How does a small helical protein grip a surface where acidic and basic side chains sit close together, mixed with aromatic rings and threonines? A charge that suits one neighbor may repel the next, and a greasy side chain may cover a group that needs a hydrogen bond. That is the problem posed by this site on a ricin-type beta-trefoil lectin domain protein from Streptomyces.

The target sequence: MNMPRRNTATRATLVGLGATLAAFSQVALASTAHATGTWDESRVRIQSARGDCLTAVPRSTNQLDTERCDTDNLRGNWRMVDNRDANFLLKNWSTGECLDSETNVLGGKVYMSACDQNDGGQVWRYDCFEGRLMNLASTTFLTRFTSGVVGHQQRSTSDIGKQVWNIVPRPHAC

The starting design, a 71-residue minibinder: MYTKEEQKVILTIFDLKHQMRKLGLPIEEKAKLMDFAMNTYIKDPTDENLKKVKEVLKIIKKEVEKAAAAQ

Predicted structure:
Amino acid sequence: MNMPRRNTATRATLVGLGATLAAFSQVALASTAHATGTWDESRVRIQSARGDCLTAVPRSTNQLDTERCDTDNLRGNWRMVDNRDANFLLKNWSTGECLDSETNVLGGKVYMSACDQNDGGQVWRYDCFEGRLMNLASTTFLTRFTSGVVGHQQRSTSDIGKQVWNIVPRPHAC
Amino acid sequence: MYTKEEQKVILTIFDLKHQMRKLGLPIEEKAKLMDFAMNTYIKDPTDENLKKVKEVLKIIKKEVEKAAAAQ
């Protein structure tokens, strides 16, 4: 009859609890280190205030629309590519091209073009508080019109929702 | 097109919001104040209203810089 060795199982349990705490600490450190890529995000949806998402038009070389948000639709998923100083590019997973705007024109459509971090029309900032996406070079804002056309305009004060975009999942830099 | 001065103001608003979030500062009241001042200027683009935006940004920038130095 070996009753005294039940304490051995109790000691192994206490050692197991210690290892669990150490593993939790290692996971926490890894999570913190992962957040060091300021505006890098592998795959996001850019959701309008109406609930649809910025999406490449099928069989178009550079046109954009808004469509139902779908994590599996590569045309509606974007990579955020950090460009230092809180700036980033938005690269489409389907086309491999970057969200672009004509910086010398007030308003108009946004489109996609070959990614170029030196092209001011492709450099964006995100206001995590308001949800506005701003083109750095022109200081204009990504805008969804009622028709579903997406362009860029000066900051709106009368229909702010047309310039509100929810980036899903939320960027770590927020 | 925005003037160079207007572009600088818009960029400063974004920079201050980013800095406050990065520093872990409470941003809601300051962000609302900057946005209100900017919206007031956009609705009525007078030199006086632009000066008001700049004054708000100067005050918030000083507070942010003080907080950054303390960390």

All the complexes here are computed models, and the outcomes drawn from them are predictions, not measurements.

The first trial puts aspartate in place of Asn39 in the binder's second helix, and the edit is predicted to improve binding. Asparagine hydrogen-bonds to the target's Arg155 and rests against Thr157. Aspartate keeps the Thr157 contact and forms a salt bridge with the arginine, probably gaining by adding a complementary charge with almost no change in shape. The edit is carried forward.

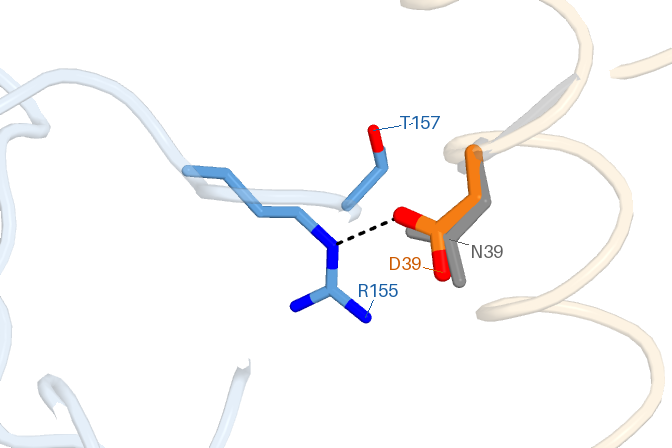
Aspartate in place of Asn39 near Arg155 and Thr157, with the old binder laid onto the new pose (old side chain gray, new one orange, target residues blue). Here and below, any dashes link polar atoms that lie close in one sampled model; only those that persist from model to model count as bonds in the text.

With glutamate in place of Lys43, also in the second helix, the modeled complex is about as tight as with the best design so far. Both side chains touch the target's Thr157, and glutamate adds a hydrogen bond to it. Meanwhile, the target's Phe129 trades the binder's Glu28, Ala31 and Lys32 for Arg21 and Ile27. The changes may cancel, and lysine stays.

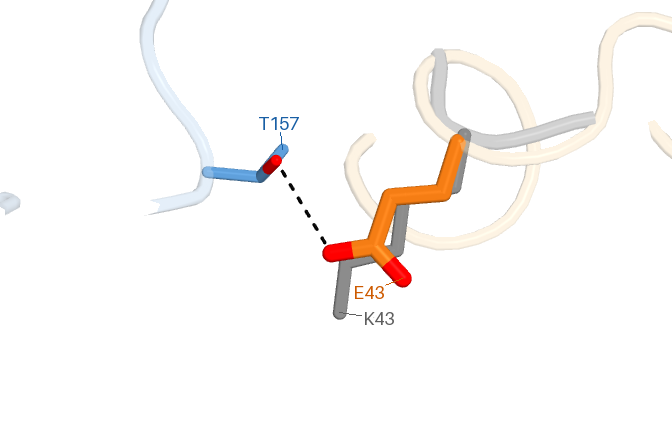
Glutamate in place of Lys43, beside the target's Thr157.

If the binder takes isoleucine in place of Phe14, lysine in place of Asp15 and histidine in place of Ile42, it is expected to bind far worse. The variant cannot be placed reliably, so only the old contacts offer clues. In the first helix, Phe14 lies against the target's Arg125, Tyr126, Asp127, Met134 and Phe141, while Asp15 pairs with Arg125. Ile42 touches Arg155 and Thr157. Losing the broad ring or putting a positive charge beside arginine could each be costly, but the trial cannot separate the edits.

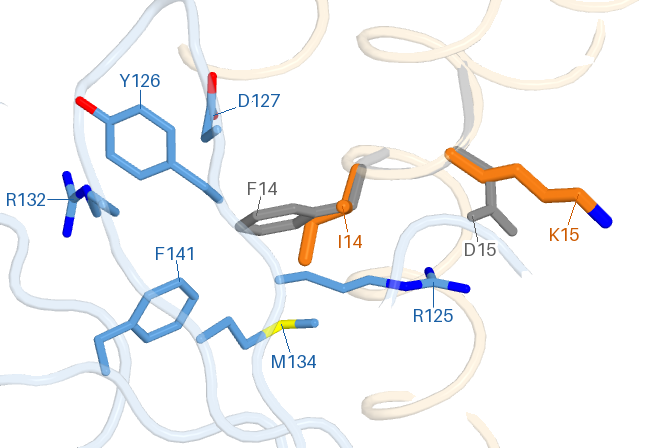
Isoleucine in place of Phe14 and lysine in place of Asp15, laid onto the earlier pose near Arg125, Asp127, Met134 and Phe141.

Phenylalanine in place of Gln7, in the first helix, makes the binder stick far less tightly in the prediction. Glutamine sits against the target's Thr139, while the variant finds no convincing position. A rigid, nonpolar ring may be a poor match for this polar spot.

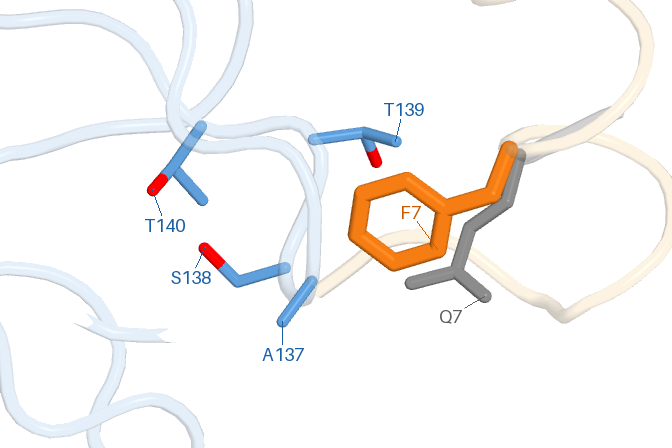
Phenylalanine in place of Gln7, laid onto the earlier pose near Ser138 and Thr139.

Phenylalanine in place of Tyr2, in the binder's opening loop, is worth a look because it impairs predicted binding. Tyrosine touches the target's Thr139 and Gln154 and hydrogen-bonds to the backbone of Arg155. Phenylalanine keeps only the Gln154 contact. The two side chains differ by just a hydroxyl, so that group probably anchors the ring.

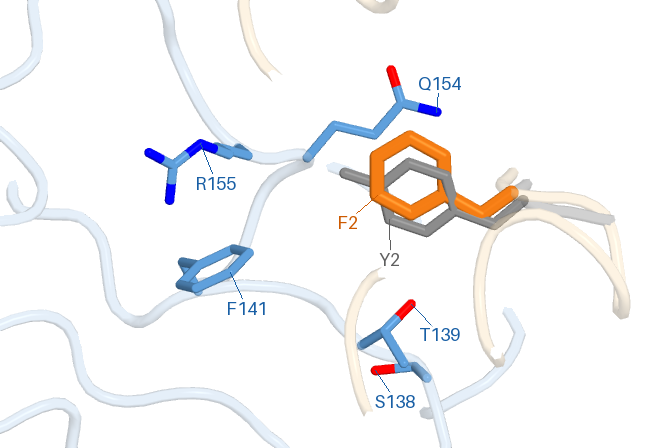
Phenylalanine in place of Tyr2, near Thr139, Gln154 and Arg155.

The complex bearing glutamate in place of the binder's Asp39 is predicted to be far looser. Aspartate's salt bridge with the target's Arg155 and contact with Thr157 give way to an uncertain pose. The charge is unchanged, and the similarly short asparagine also fits here, so the extra length is the likely trouble.

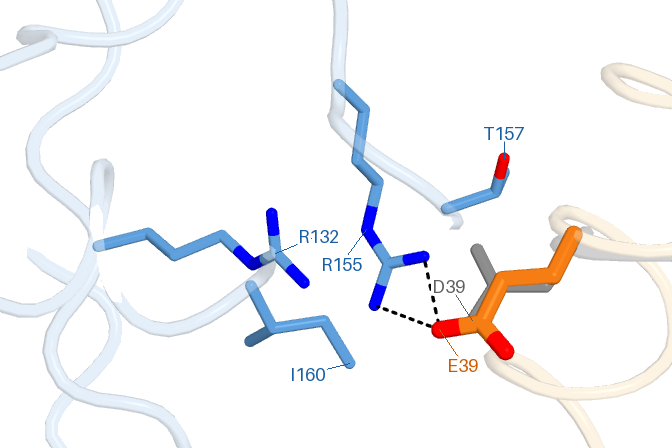
Glutamate in place of Asp39, near Arg132, Arg155 and Thr157.

If glutamate goes in place of His18 in the first helix, the binder is expected to bind better. Both residues touch the target's Ala86. Elsewhere, the binder's Arg21 moves away from the like-charged Arg170, but Phe14 loses Tyr126 and Asp39 nears the acidic Glu130. These mixed shifts do not clearly explain the gain. Glu18 joins Asp39 in the best design so far.

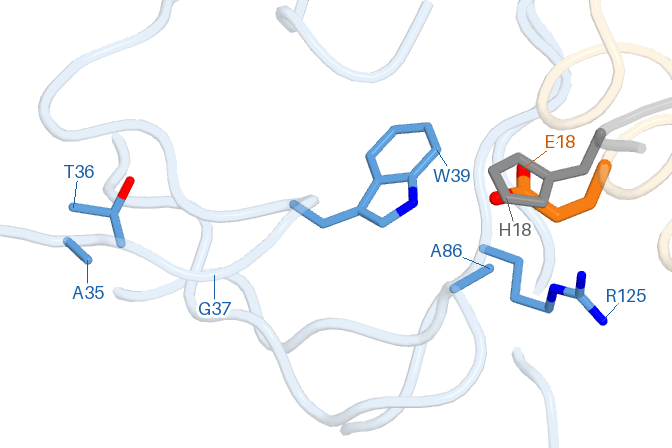
Glutamate in place of His18, with Trp39, Ala86 and Arg125 of the target.

Together, asparagine in place of Ile10, glutamate in place of Asp35 and leucine in place of Ile42 give a far weaker predicted grip. Asn10 keeps isoleucine's contact with the target's Thr139 and adds a hydrogen bond. Glu35, in the second helix, keeps a salt bridge to Arg155 and adds one to Arg132. However, Leu42 lets go of Arg155 and Thr157, and the binder's Met1, Phe14 and Lys17 lose packing against Leu106, Phe141 and Asp127, respectively. The new polar bonds may not repay the lost fit, though no single edit can be blamed.

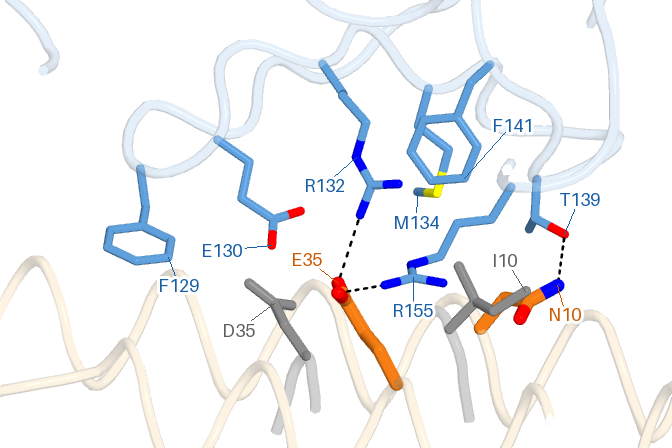
Glutamate in place of Asp35 and asparagine in place of Ile10, with Glu130, Arg132, Thr139 and Arg155.

Tyrosine in place of Gln7, methionine in place of Lys17 and histidine in place of Ile42 combine to impair predicted binding severely. No dependable pose emerges. The set again puts a ring where glutamine meets the target's Thr139, removes the first helix's salt bridge to Asp127, and changes the side chain against Arg155 and Thr157. Any of these could contribute.

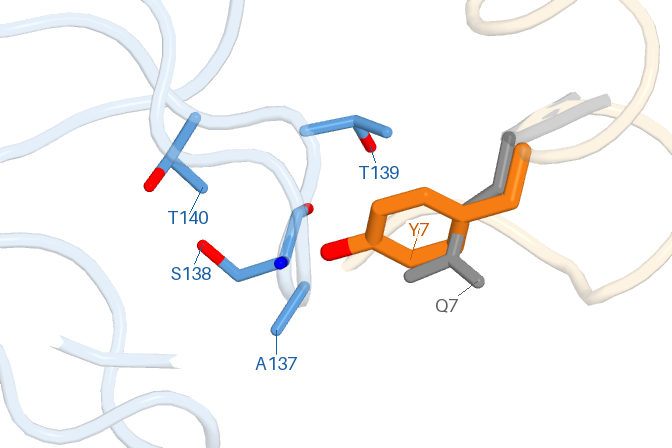
Tyrosine in place of Gln7, laid onto the earlier pose near Ser138 and Thr139.

With tyrosine in place of the binder's Asp35, the complex is predicted to be looser. Aspartate sits near two target acids, Asp127 and Glu130, but forms a salt bridge with Arg155. Tyrosine touches all three and hydrogen-bonds to Asp127, yet gives up the bridge, and the binder's Met1, Lys17 and Arg21 each lose a contact. Relieving the repulsion apparently does not cover those losses.

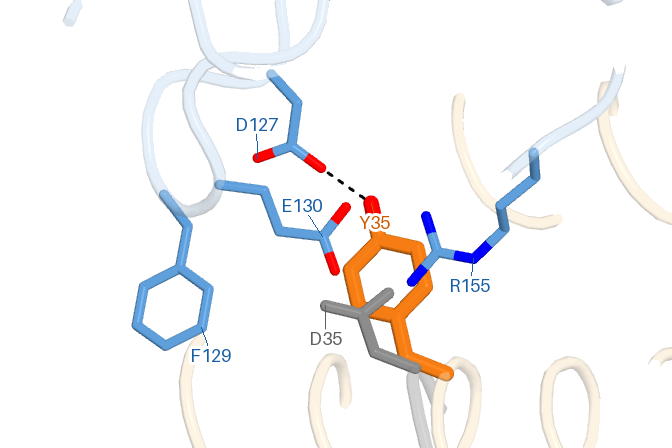
Tyrosine in place of Asp35, among Asp127, Glu130 and Arg155.

If leucine goes in place of Gln7, the binder is expected to bind far worse, and its position on the target becomes unclear. Leucine is close to glutamine in size, so bulk alone seems unlikely to explain the results here. The surface around the target's Thr139 may need the polar amide.

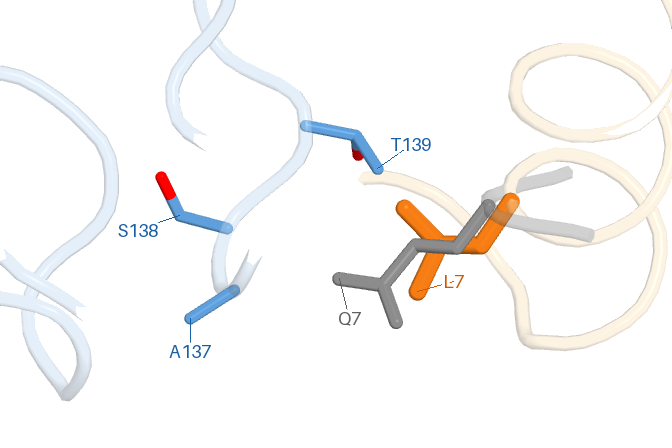
Leucine in place of Gln7, near Ala137, Ser138 and Thr139.

Put simply, isoleucine in place of Leu11, valine in place of Ile42 and valine in place of Ile60 make the modeled binder stick more tightly. In the first helix, Ile11 keeps leucine's contact with the target's Thr139 and also reaches Leu136. Val42 still touches Arg155 and Thr157, while position 60, in the third helix, makes no lasting contact before or after. The binder's Phe14 also regains Tyr126. Better packing is a plausible cause, but the credit belongs to the set, and all three edits are carried forward.

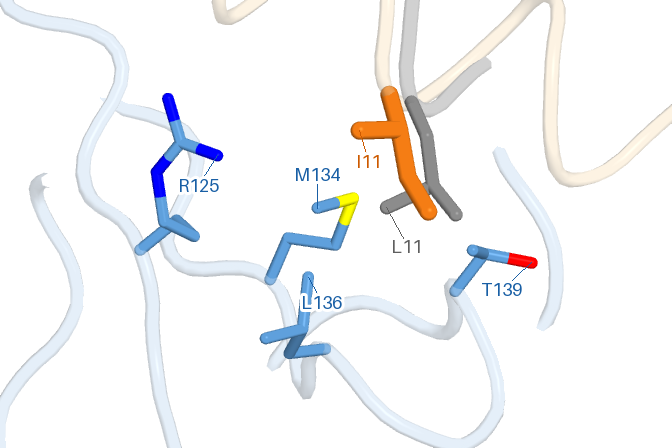
Isoleucine in place of Leu11, with Met134, Leu136 and Thr139.

Phenylalanine in place of Met1, glutamine in place of Glu18 and tyrosine in place of Val42 together impair predicted binding sharply. The original residues touch the target's Leu106, Ala86, and Arg155 with Thr157, respectively, while the variant has no trustworthy pose. Added bulk or lost charge could be responsible.

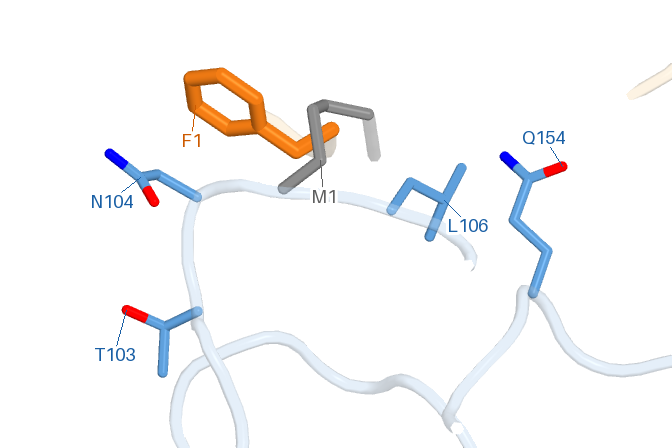
Phenylalanine in place of Met1, near Leu106 and Gln154.

The complex with tryptophan in place of the binder's Asp35 is predicted to be far looser. Aspartate's salt bridge to the target's Arg155 becomes a plain contact, and the first helix loses packing against Leu136, Tyr126 and Asp127. As with tyrosine, a large ring seems to disturb the fit well beyond its own position.

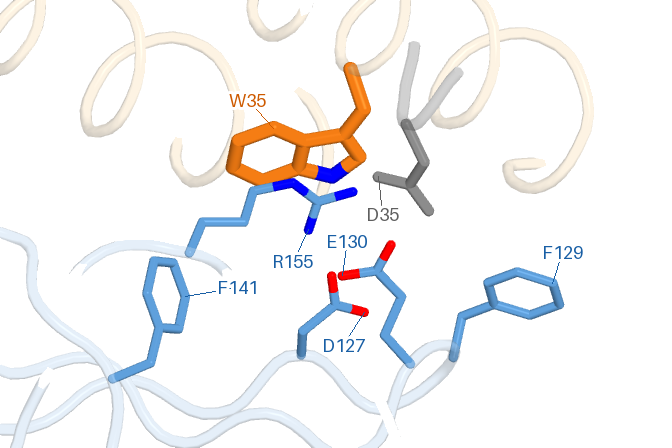
Tryptophan in place of Asp35, near Asp127, Glu130 and Arg155.

If aspartate goes in place of Lys17, the binder is expected to bind far worse. Lysine lies against the target's Asp127 and forms a salt bridge with it. The variant has no reliable pose, plausibly because it turns that attraction into repulsion.

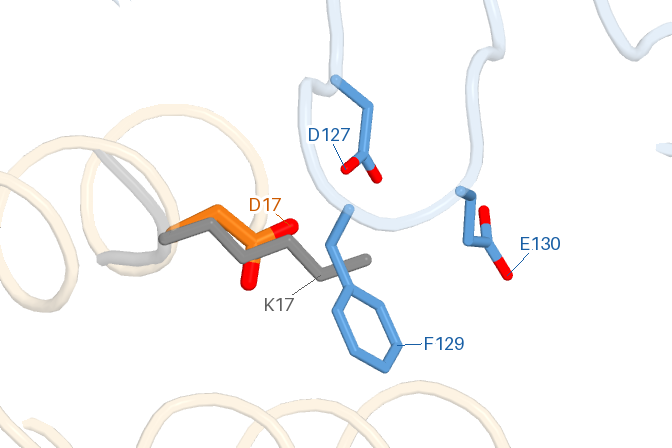
Aspartate in place of Lys17, laid onto the earlier pose near Asp127 and Glu130.

Aspartate in place of Gln7 makes the binder stick far less tightly in the prediction. In the best design so far, glutamine touches the target's Thr139 and hydrogen-bonds to the backbone of Ser138. The shorter aspartate bonds to Thr139 instead. Polarity alone is apparently not enough, and glutamine's reach and neutral amide would explain why every replacement tried fares poorly.

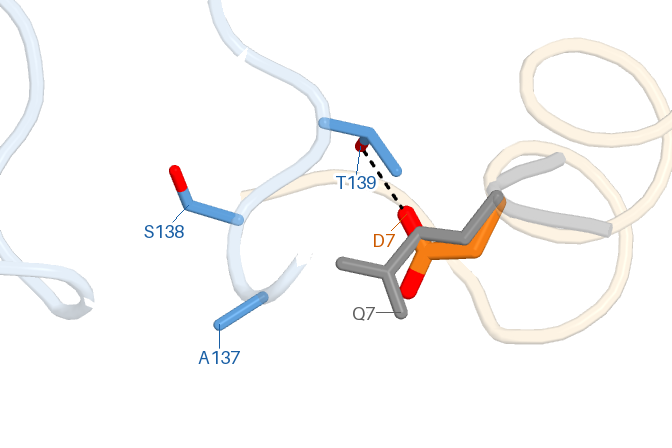
Aspartate in place of Gln7, near Ser138 and Thr139.

The best design overall carries Ile11, Glu18, Asp39, Val42 and Val60. It is predicted to bind far better than the starting design, and its interface is modeled with confidence.

Its sequence: MYTKEEQKVIITIFDLKEQMRKLGLPIEEKAKLMDFAMDTYVKDPTDENLKKVKEVLKIVKKEVEKAAAAQ

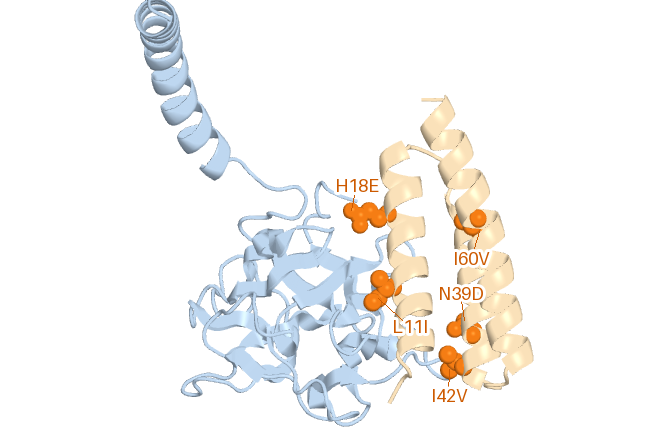
The whole final complex, with the target pale blue, the binder pale orange and side chains that differ from the start as orange spheres.

So what does this target want? Along the binder's opening loop and first helix, the predictions favor Tyr2 and Gln7, which reach the target's backbone at Arg155 and Ser138, and a positive Lys17 facing Asp127. Glutamate is preferred to histidine at position 18, for unclear reasons. Phe14 spreads over the patch around Met134 and Phe141, Asp15 pairs with Arg125, and Ile10 and Ile11 cover Thr139, although none of these is tested alone.

On the second helix, the predictions favor short acids at positions 35 and 39 flanking the target's Arg155, with a compact branched residue, valine or isoleucine, at 42. Position 43 accepts either charge. They argue against rings at 35, a longer acid at 39, an acid at 17, removing the hydroxyl of Tyr2, and replacing Gln7. An extra hydrogen bond or salt bridge is no assurance of better predicted binding when the surrounding fit suffers.